Client: The target is a polymerase nucleotidyl transferase domain-containing protein from Chloroflexota.

Target sequence: MTALATETQLQALRERMRREQARAAKRAAEARAYLPEIVRILVARYGATRVVLFGSLARGDFDEDSDIDIAADNLAGVRLYRAMGELSRNAPCWVDLKPLDELPPAFCARVQDE

Starting nanobody, numbered sequentially: EVQLQASGGGLVQAGGSLRLSCAASGSLGSNYVLAWYRQSPGKERELVAKSENGKNYVADSVKGRFTISNDAAKNTVDLQMNSLKPEDTAVYYCNAQLYYYRPDGLTISIVWGQGTQVTVSS

This is the structural model for those sequences.
Amino acid sequence: MTALATETQLQALRERMRREQARAAKRAAEARAYLPEIVRILVARYGATRVVLFGSLARGDFDEDSDIDIAADNLAGVRLYRAMGELSRNAPCWVDLKPLDELPPAFCARVQDE
Amino acid sequence: EVQLQASGGGLVQAGGSLRLSCAASGSLGSNYVLAWYRQSPGKERELVAKSENGKNYVADSVKGRFTISNDAAKNTVDLQMNSLKPEDTAVYYCNAQLYYYRPDGLTISIVWGQGTQVTVSS
């Protein structure tokens, strides 16, 4: 059974949610601003020929606790973890890097195909 | 499907100029970045300049000396290099990044051209 909240409690909750939403939007903007650097490193240092942004940043529900979800080709073994650490070192949050072949085939199959 | 051909390199004296050209064969689509990278022996490949939707970026190390221009009608991107220094000696690579947007993700396909050597002598 859910206790009824007072109007004061509801107003406080709304204000907290607004502040959280503002911080999340700022974090998402910082994460998106870092994308060109992620691509640059993966291309220049790791030879990537395909990079995929997915997860909450791509969907638009990124928050303060979210990672930047990236997949790329040409990453295996030690290279994957080295790249993930390098990308995250100067990032506004952790960059969760995956090999591209771990994503659904739709991400792998296309670029211009739709 | 897209191929890039870089040209225009060569040997030049310090203080001189060169113009590199990159021609794309095939369709770049509607969302793309064209860029120039360079790589000196024993060093990692580095971004020199890029052009995206009419907005140009030039790396700090070459700002004021290098200019990038995109000619969509000719499907080319050029790098004008002035006041060249020996440290600009490198193999220069044209690069295209083809952006494919989805509601659930963004895919970027990367295409490299063959390198063209630029050598700047003292």
């Amino acid at each position: 059974m859910t206790a009824l909240a007072t109007e004061t409690q509801l107003q406080a909750l709304r204000e907290r949610m607004r502040r959280e939403q503002a911080r999340a939007a700022k974090r998402a903007a910082e994460a998106r601003a870092y994308l060109p650097e992620i691509v640059r490193i993966l291309v220049a240092r790791y030879g990537a020929t395909r990079v995929v942004l997915f997860g909450s940043l791509a969907r638009g529900d990124f928050d303060e606790d979210s990672d930047i979800d990236i997949a790329a080709d040409n990453l295996a073994g030690v290279r994957l973890y080295r790249a993930m650490g390098e990308l995250s070192r100067n990032a506004p949050c952790w960059v969760d890097l995956k090999p591209l072949d771990e994503l659904p085939p739709a991400f792998c199959a296309r670029v211009q195909d739709e | 499907e897209v191929q890039l051909q870089a040209s225009g390199g060569g040997l030049v004296q310090a203080g001189g100029s060169l113009r590199l050209s990159c021609a794309a064969s095939g369709s770049l689509g509607s969302n793309y970045v064209l860029a120039w990278y360079r790589q000196s022996p024993g060093k990692e490949r580095e971004l020199v300049a890029k052009s995206e939707n009419g907005k140009n970026y030039v790396a700090d190390s070459v700002k004021g000396r290098f200019t990038i221009s995109n000619d969509a009608a000719k499907n080319t991107v050029d790098l004008q290099m002035n006041s060249l220094k020996p440290e600009d000696t490198a193999v220069y690579y044209c690069n295209a990044q083809l952006y494919y947007y989805r509601p659930d993700g963004l895919t970027i396909s990367i295409v490299w051209g063959q390198g063209t050597q630029v050598t700047v002598s003292s």

Consultant: All structures and binding outcomes here are computed, and none has experimental support.

Client: Can I order binder mutation S109D without worrying about losing binding?

Consultant: Yes, binding is predicted to improve. In CDR3, S109 only grazes target T49 and R50, whereas D109 forms salt bridges with target R50 and R110. An acid probably suits these basic neighbours, even though binder I110 loses contact with R50. This becomes the current lead.

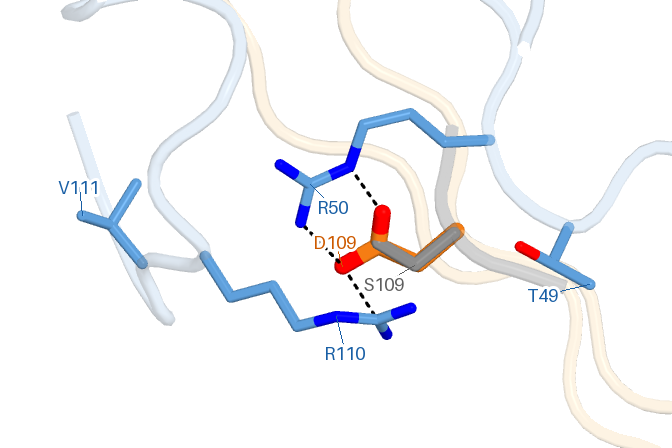
S109D near target T49, R50, R110 and V111, with the old side chain gray, the new one orange and target residues blue. These views use one predicted model apiece and draw its polar contacts as dashes; the text counts only contacts that most of the models share.

Client: If we introduce L106T, should we expect the binder to improve?

Consultant: No, expect no meaningful change. This CDR3 residue loses its side-chain packing against target L53 but keeps their backbone hydrogen bond, which may be what matters. L106 stays.

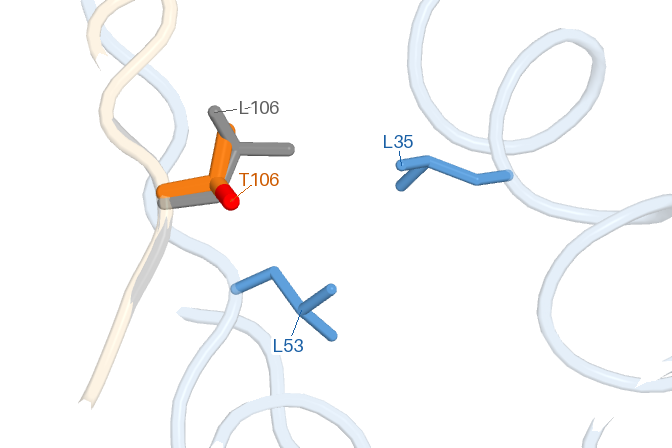
L106T beside target L35 and L53.

Client: True or false: Y100R/T107V would cost the binder some of its binding.

Consultant: False; it is predicted to gain binding. In CDR3, R100 keeps the tyrosine's contact with target V111, drops Q112 and forms a salt bridge with E114, though it nears the like-charged R50. Binder V107 retains the threonine's packing against target R50 and V52 and adds F107, plausibly because a methyl suits that surface better than a hydroxyl. Binder D109 loses its bridge to target R110. Neither mutation can be credited alone, and both enter the current lead.

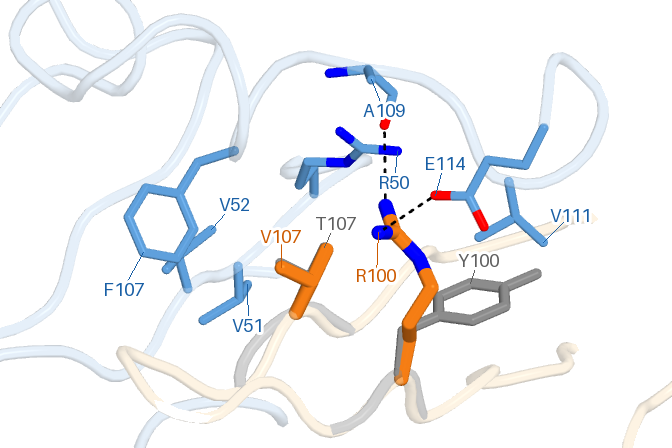
Y100R/T107V among target R50, V52, F107, V111 and E114.

Client: Is V107L/I110Q deleterious to binding?

Consultant: Yes, severely so in the prediction, which finds no reliable bound arrangement. In the current lead, binder V107 rests against target R50, V52 and F107, while CDR3's I110 covers target V43 and T49. Leucine changes the shape of one nonpolar contact and glutamine makes the other polar. Either could be responsible, and both are dropped.

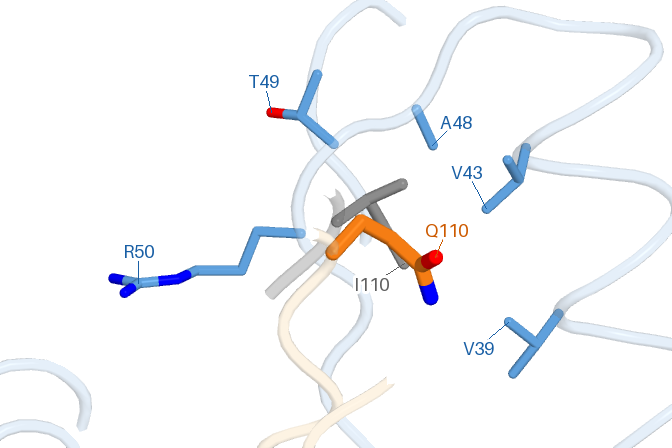
The I110Q site of V107L/I110Q, near target V39, V43, T49 and R50.

Client: Comment on whether I108F favours or disfavours binding.

Consultant: It strongly disfavours predicted binding. CDR3's I108 lies against target V51 and hydrogen-bonds to it, backbone to backbone. F108 keeps both interactions and reaches target V39, while binder D109 gains contact with target V111. These additions don't explain the decline, though the ring may fit poorly. I108 stays.

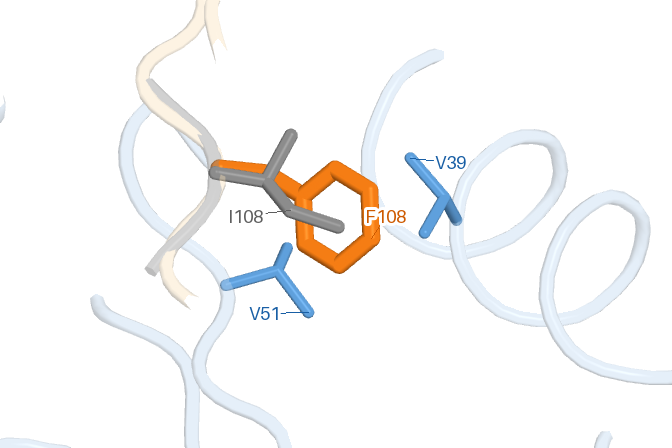
I108F beside target V39 and V51.

Client: What would you expect I108F/D109W to do to binding strength, if anything?

Consultant: Probably weaken it greatly, and no credible complex is predicted. Large rings replace both the isoleucine against target V51 and the acid paired with target R50. I108F is already damaging alone, so the tryptophan's share is unclear. Neither is kept.

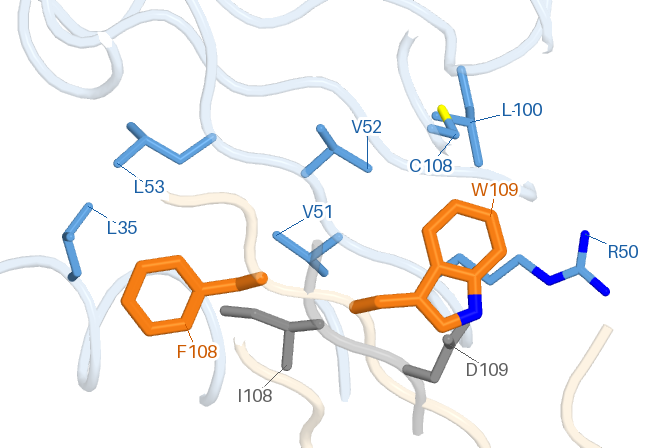
I108F/D109W near target L35, R50, V51, V52 and L53.

Client: Can I order N53G without risking binding?

Consultant: Yes, predicted binding holds steady. This binder position is in CDR2, and neither asparagine nor glycine makes lasting contact with the target. The current lead is unchanged.

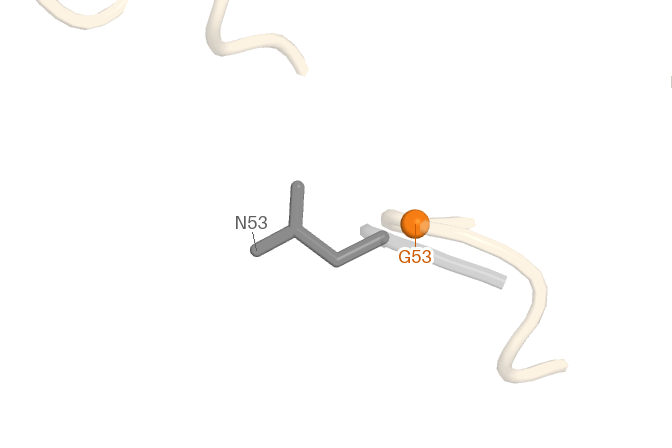
N53G, with no target residue close enough to be drawn.

Client: If we introduce R100D, should we expect an improvement?

Consultant: No, expect much the same binding. D100 gives up the salt bridge to target E114 and only brushes V111, but removes the arginine's like-charge encounter with target R50. Elsewhere, binder D109 regains target R110, while binder R102 leaves target F107, approaches R50 and hydrogen-bonds to the backbone of A106. These shifts may offset one another, and a positive charge at 100 seems dispensable. R100 stays.

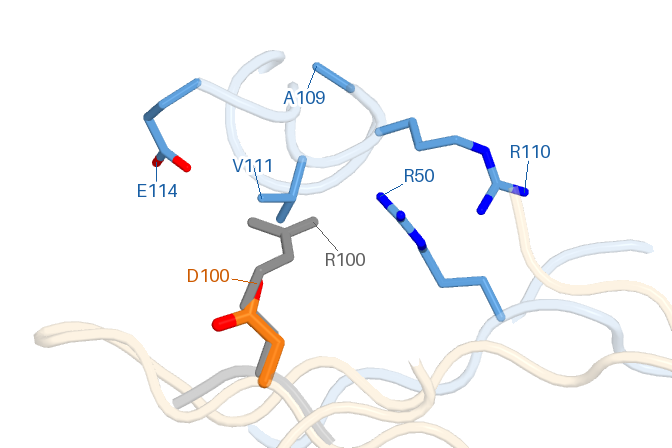
R100D near target R50, R110, V111 and E114.

Client: True or false: D104N would cost some binding.

Consultant: True, a loss is predicted. Both versions of this CDR3 residue touch target F107, but with asparagine, binder R102 and V107 lose their hold on that ring, while binder L106 gains packing with target L53. The charge may help position the loop, so D104 is retained.

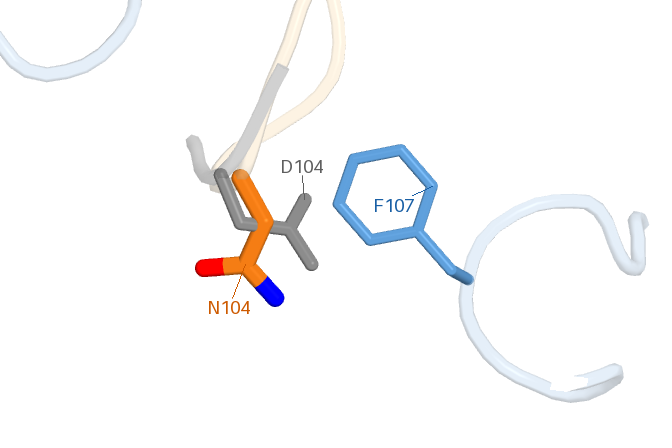
D104N beside target F107.

Client: Is G105H deleterious to binding?

Consultant: No, it is predicted to be advantageous. CDR3's G105 only skims target L53, F54, A58 and F107. Histidine nestles against target F54, F107 and E114 and hydrogen-bonds to E114, so a polar ring seems to fill space that glycine leaves empty. Binder D104 and R102 leave target F107, the former pairing with target R110 and the latter leaning against E114, while binder R100 loses its E114 bridge. H105 joins the current lead.

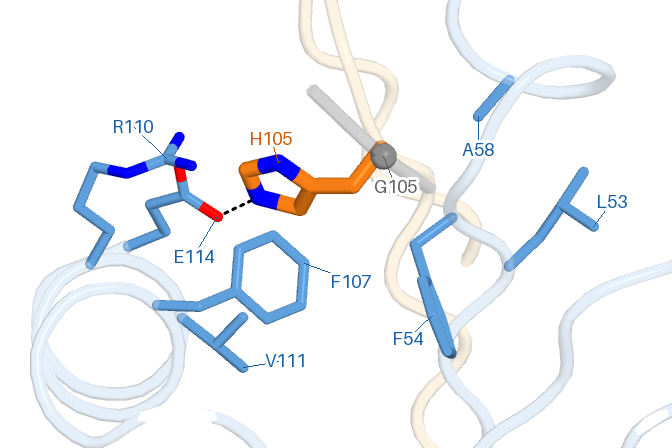
G105H among target L53, F54, A58, F107 and E114.

Client: Does I110E favour or disfavour binding?

Consultant: It heavily disfavours binding in the prediction. E110 keeps contact with target V43 and the backbone hydrogen bond to T49, but loses the isoleucine's packing against T49 and R50. The binder's framework suffers too, as E44 loses its salt bridge with target R45 and W112 leaves V43. A charge probably sits badly on this largely nonpolar patch. I110 stays.

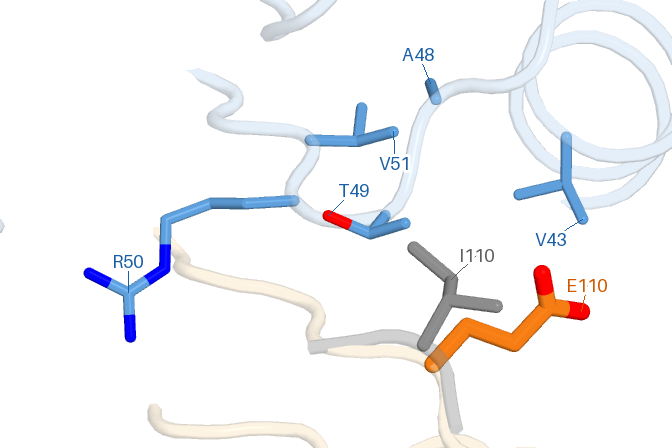
I110E near target V43, A48, T49, R50 and V51.

Client: What would you expect I108K to do to binding strength?

Consultant: Probably weaken it sharply, with no dependable binding position predicted. Lysine would bring a long, charged side chain to where isoleucine meets target V51, likely burying a charge without a partner. It is discarded.

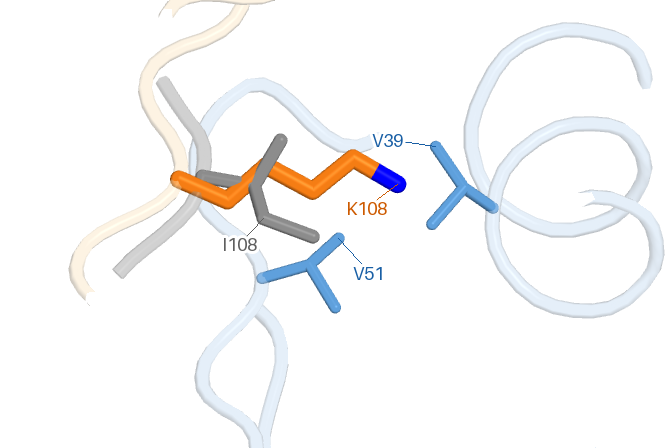
I108K laid onto the earlier design's pose, beside target V39 and V51.

Client: Can I order R102K without worrying about losing binding?

Consultant: Yes, binding is expected to hold. In CDR3, K102 still touches target E114 but lacks the arginine's salt bridge, suggesting that this pairing adds little. The current lead keeps R102.

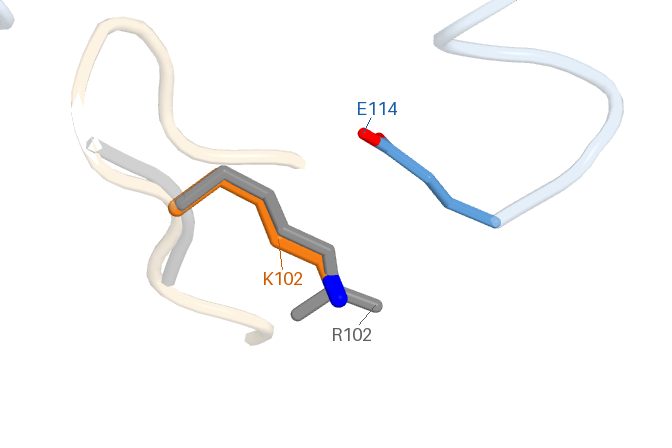
R102K beside target E114.

Client: If we introduce D109N, should the binder improve?

Consultant: No, the prediction is essentially unchanged. N109 trades the salt bridge with target R50 for a hydrogen bond to it, and also bonds to the backbone of target E114. Binder R100 no longer sits close to R50. A polar group that reaches R50 therefore appears sufficient, even uncharged. D109 stays.

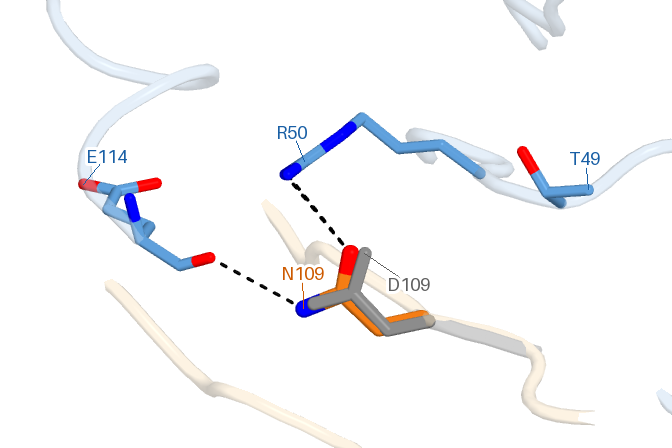
D109N near target T49, R50 and E114.

Client: True or false: I108F would cost binding now that the current lead carries H105.

Consultant: True, predicted binding falls, though less steeply than in its earlier solo trial. F108 preserves the isoleucine's interactions with target V51 and adds L35 and V39, while binder I110 loses contact with target R50. Touching more residues need not mean fitting better, and the ring may unsettle its neighbours. I108 stays.

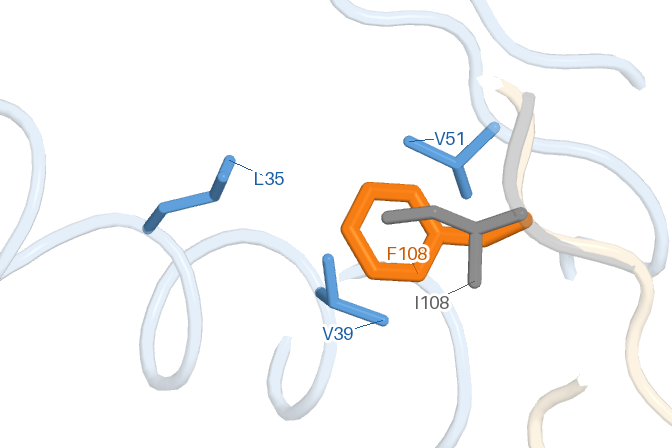
I108F among target L35, V39 and V51.

Client: Is I108F/I110L deleterious?

Consultant: Yes, a large loss is predicted. F108 again adds target V39 to V51. L110 keeps the isoleucine's contacts with target V43 and T49 but not R50, and the backbone hydrogen bonds survive. The drop exceeds that of I108F alone on this lead, hinting that shape matters at 110 too, although leucine has no trial of its own. Neither is kept.

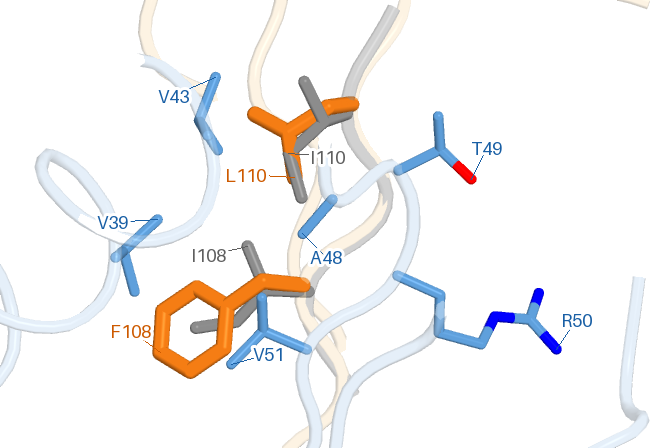
I108F/I110L near target V39, V43, T49, R50 and V51.

Client: Comment on whether R102G favours or disfavours binding.

Consultant: It is predicted to do neither. Glycine gives up the arginine's salt bridge and all steady target contact. Binder H105 leaves target F54 and E114 for V111, and binder R100 hydrogen-bonds to the V111 backbone. This part of the loop seems able to rearrange, so even the histidine's particular contacts may be replaceable. R102 stays.

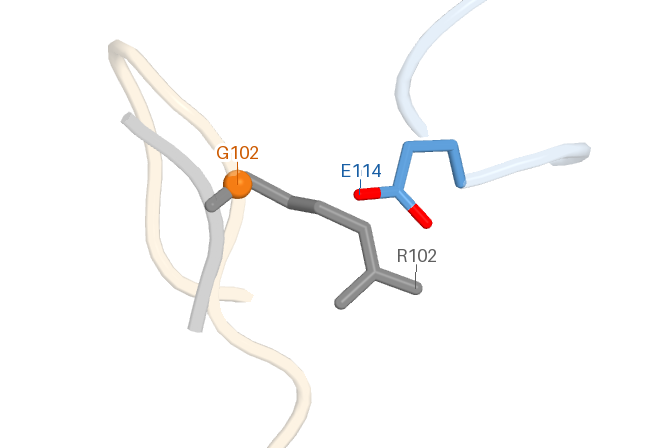
R102G beside target E114.

Client: What would you expect L106T to do on the current lead?

Consultant: Probably nothing to binding strength. Threonine again keeps the backbone hydrogen bond to target L53 without the leucine's packing, and binder I110 loses contact with target R50. The backbone still looks like this position's main contribution. L106 stays.

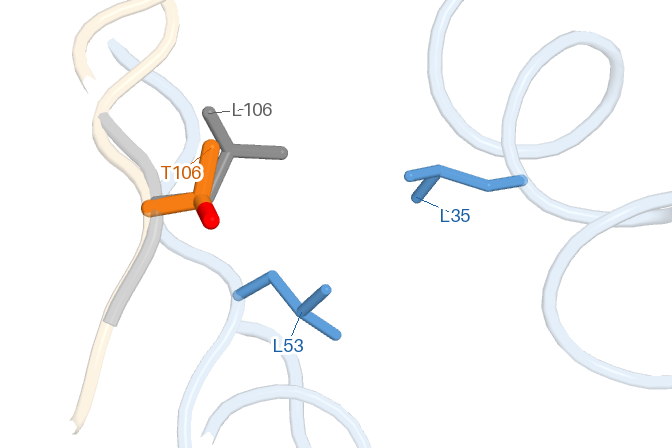
L106T beside target L35 and L53.

Client: Which design comes out best overall?

Consultant: The one carrying Y100R/G105H/T107V/S109D. It is predicted to bind far better than the starting nanobody, with a confidently modelled interface.

Final sequence: EVQLQASGGGLVQAGGSLRLSCAASGSLGSNYVLAWYRQSPGKERELVAKSENGKNYVADSVKGRFTISNDAAKNTVDLQMNSLKPEDTAVYYCNAQLYRYRPDHLVIDIVWGQGTQVTVSS

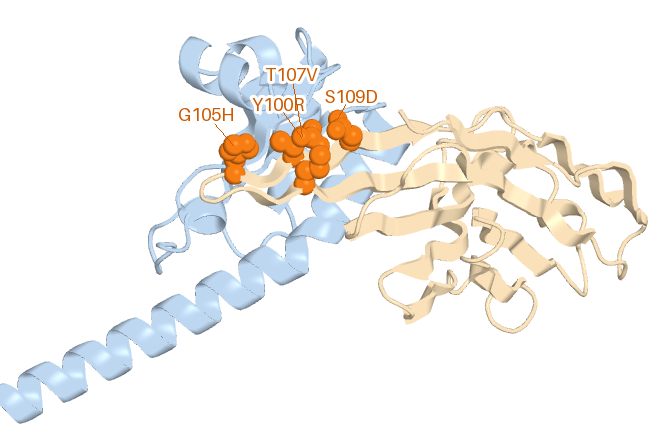
The whole final complex, with the target pale blue, the binder pale orange and side chains that differ from the start as orange spheres.

Client: So what does this target want from a binder?

Consultant: The predictions favour a CDR3 running alongside the target's strand, with binder 106, 108 and 110 making backbone hydrogen bonds to target L53, V51 and T49. Binder framework residues Y37, E44 and W112 support it by meeting the target helix at A44, R45 and V43, respectively.

Isoleucine is preferred at binder 108 and 110, apparently for its compact, nonpolar shape. Position 109 favours aspartate or asparagine reaching target R50, 105 favours histidine over glycine beside target F54 and F107, and 104 favours aspartate over asparagine. Valine at 107 is supported only as part of a pair with R100. Binder positions 53, 100, 102 and 106 tolerate the substitutions tried.

The predictions argue against phenylalanine or lysine at 108 and glutamate at 110, and against the combinations that put glutamine or leucine at 110.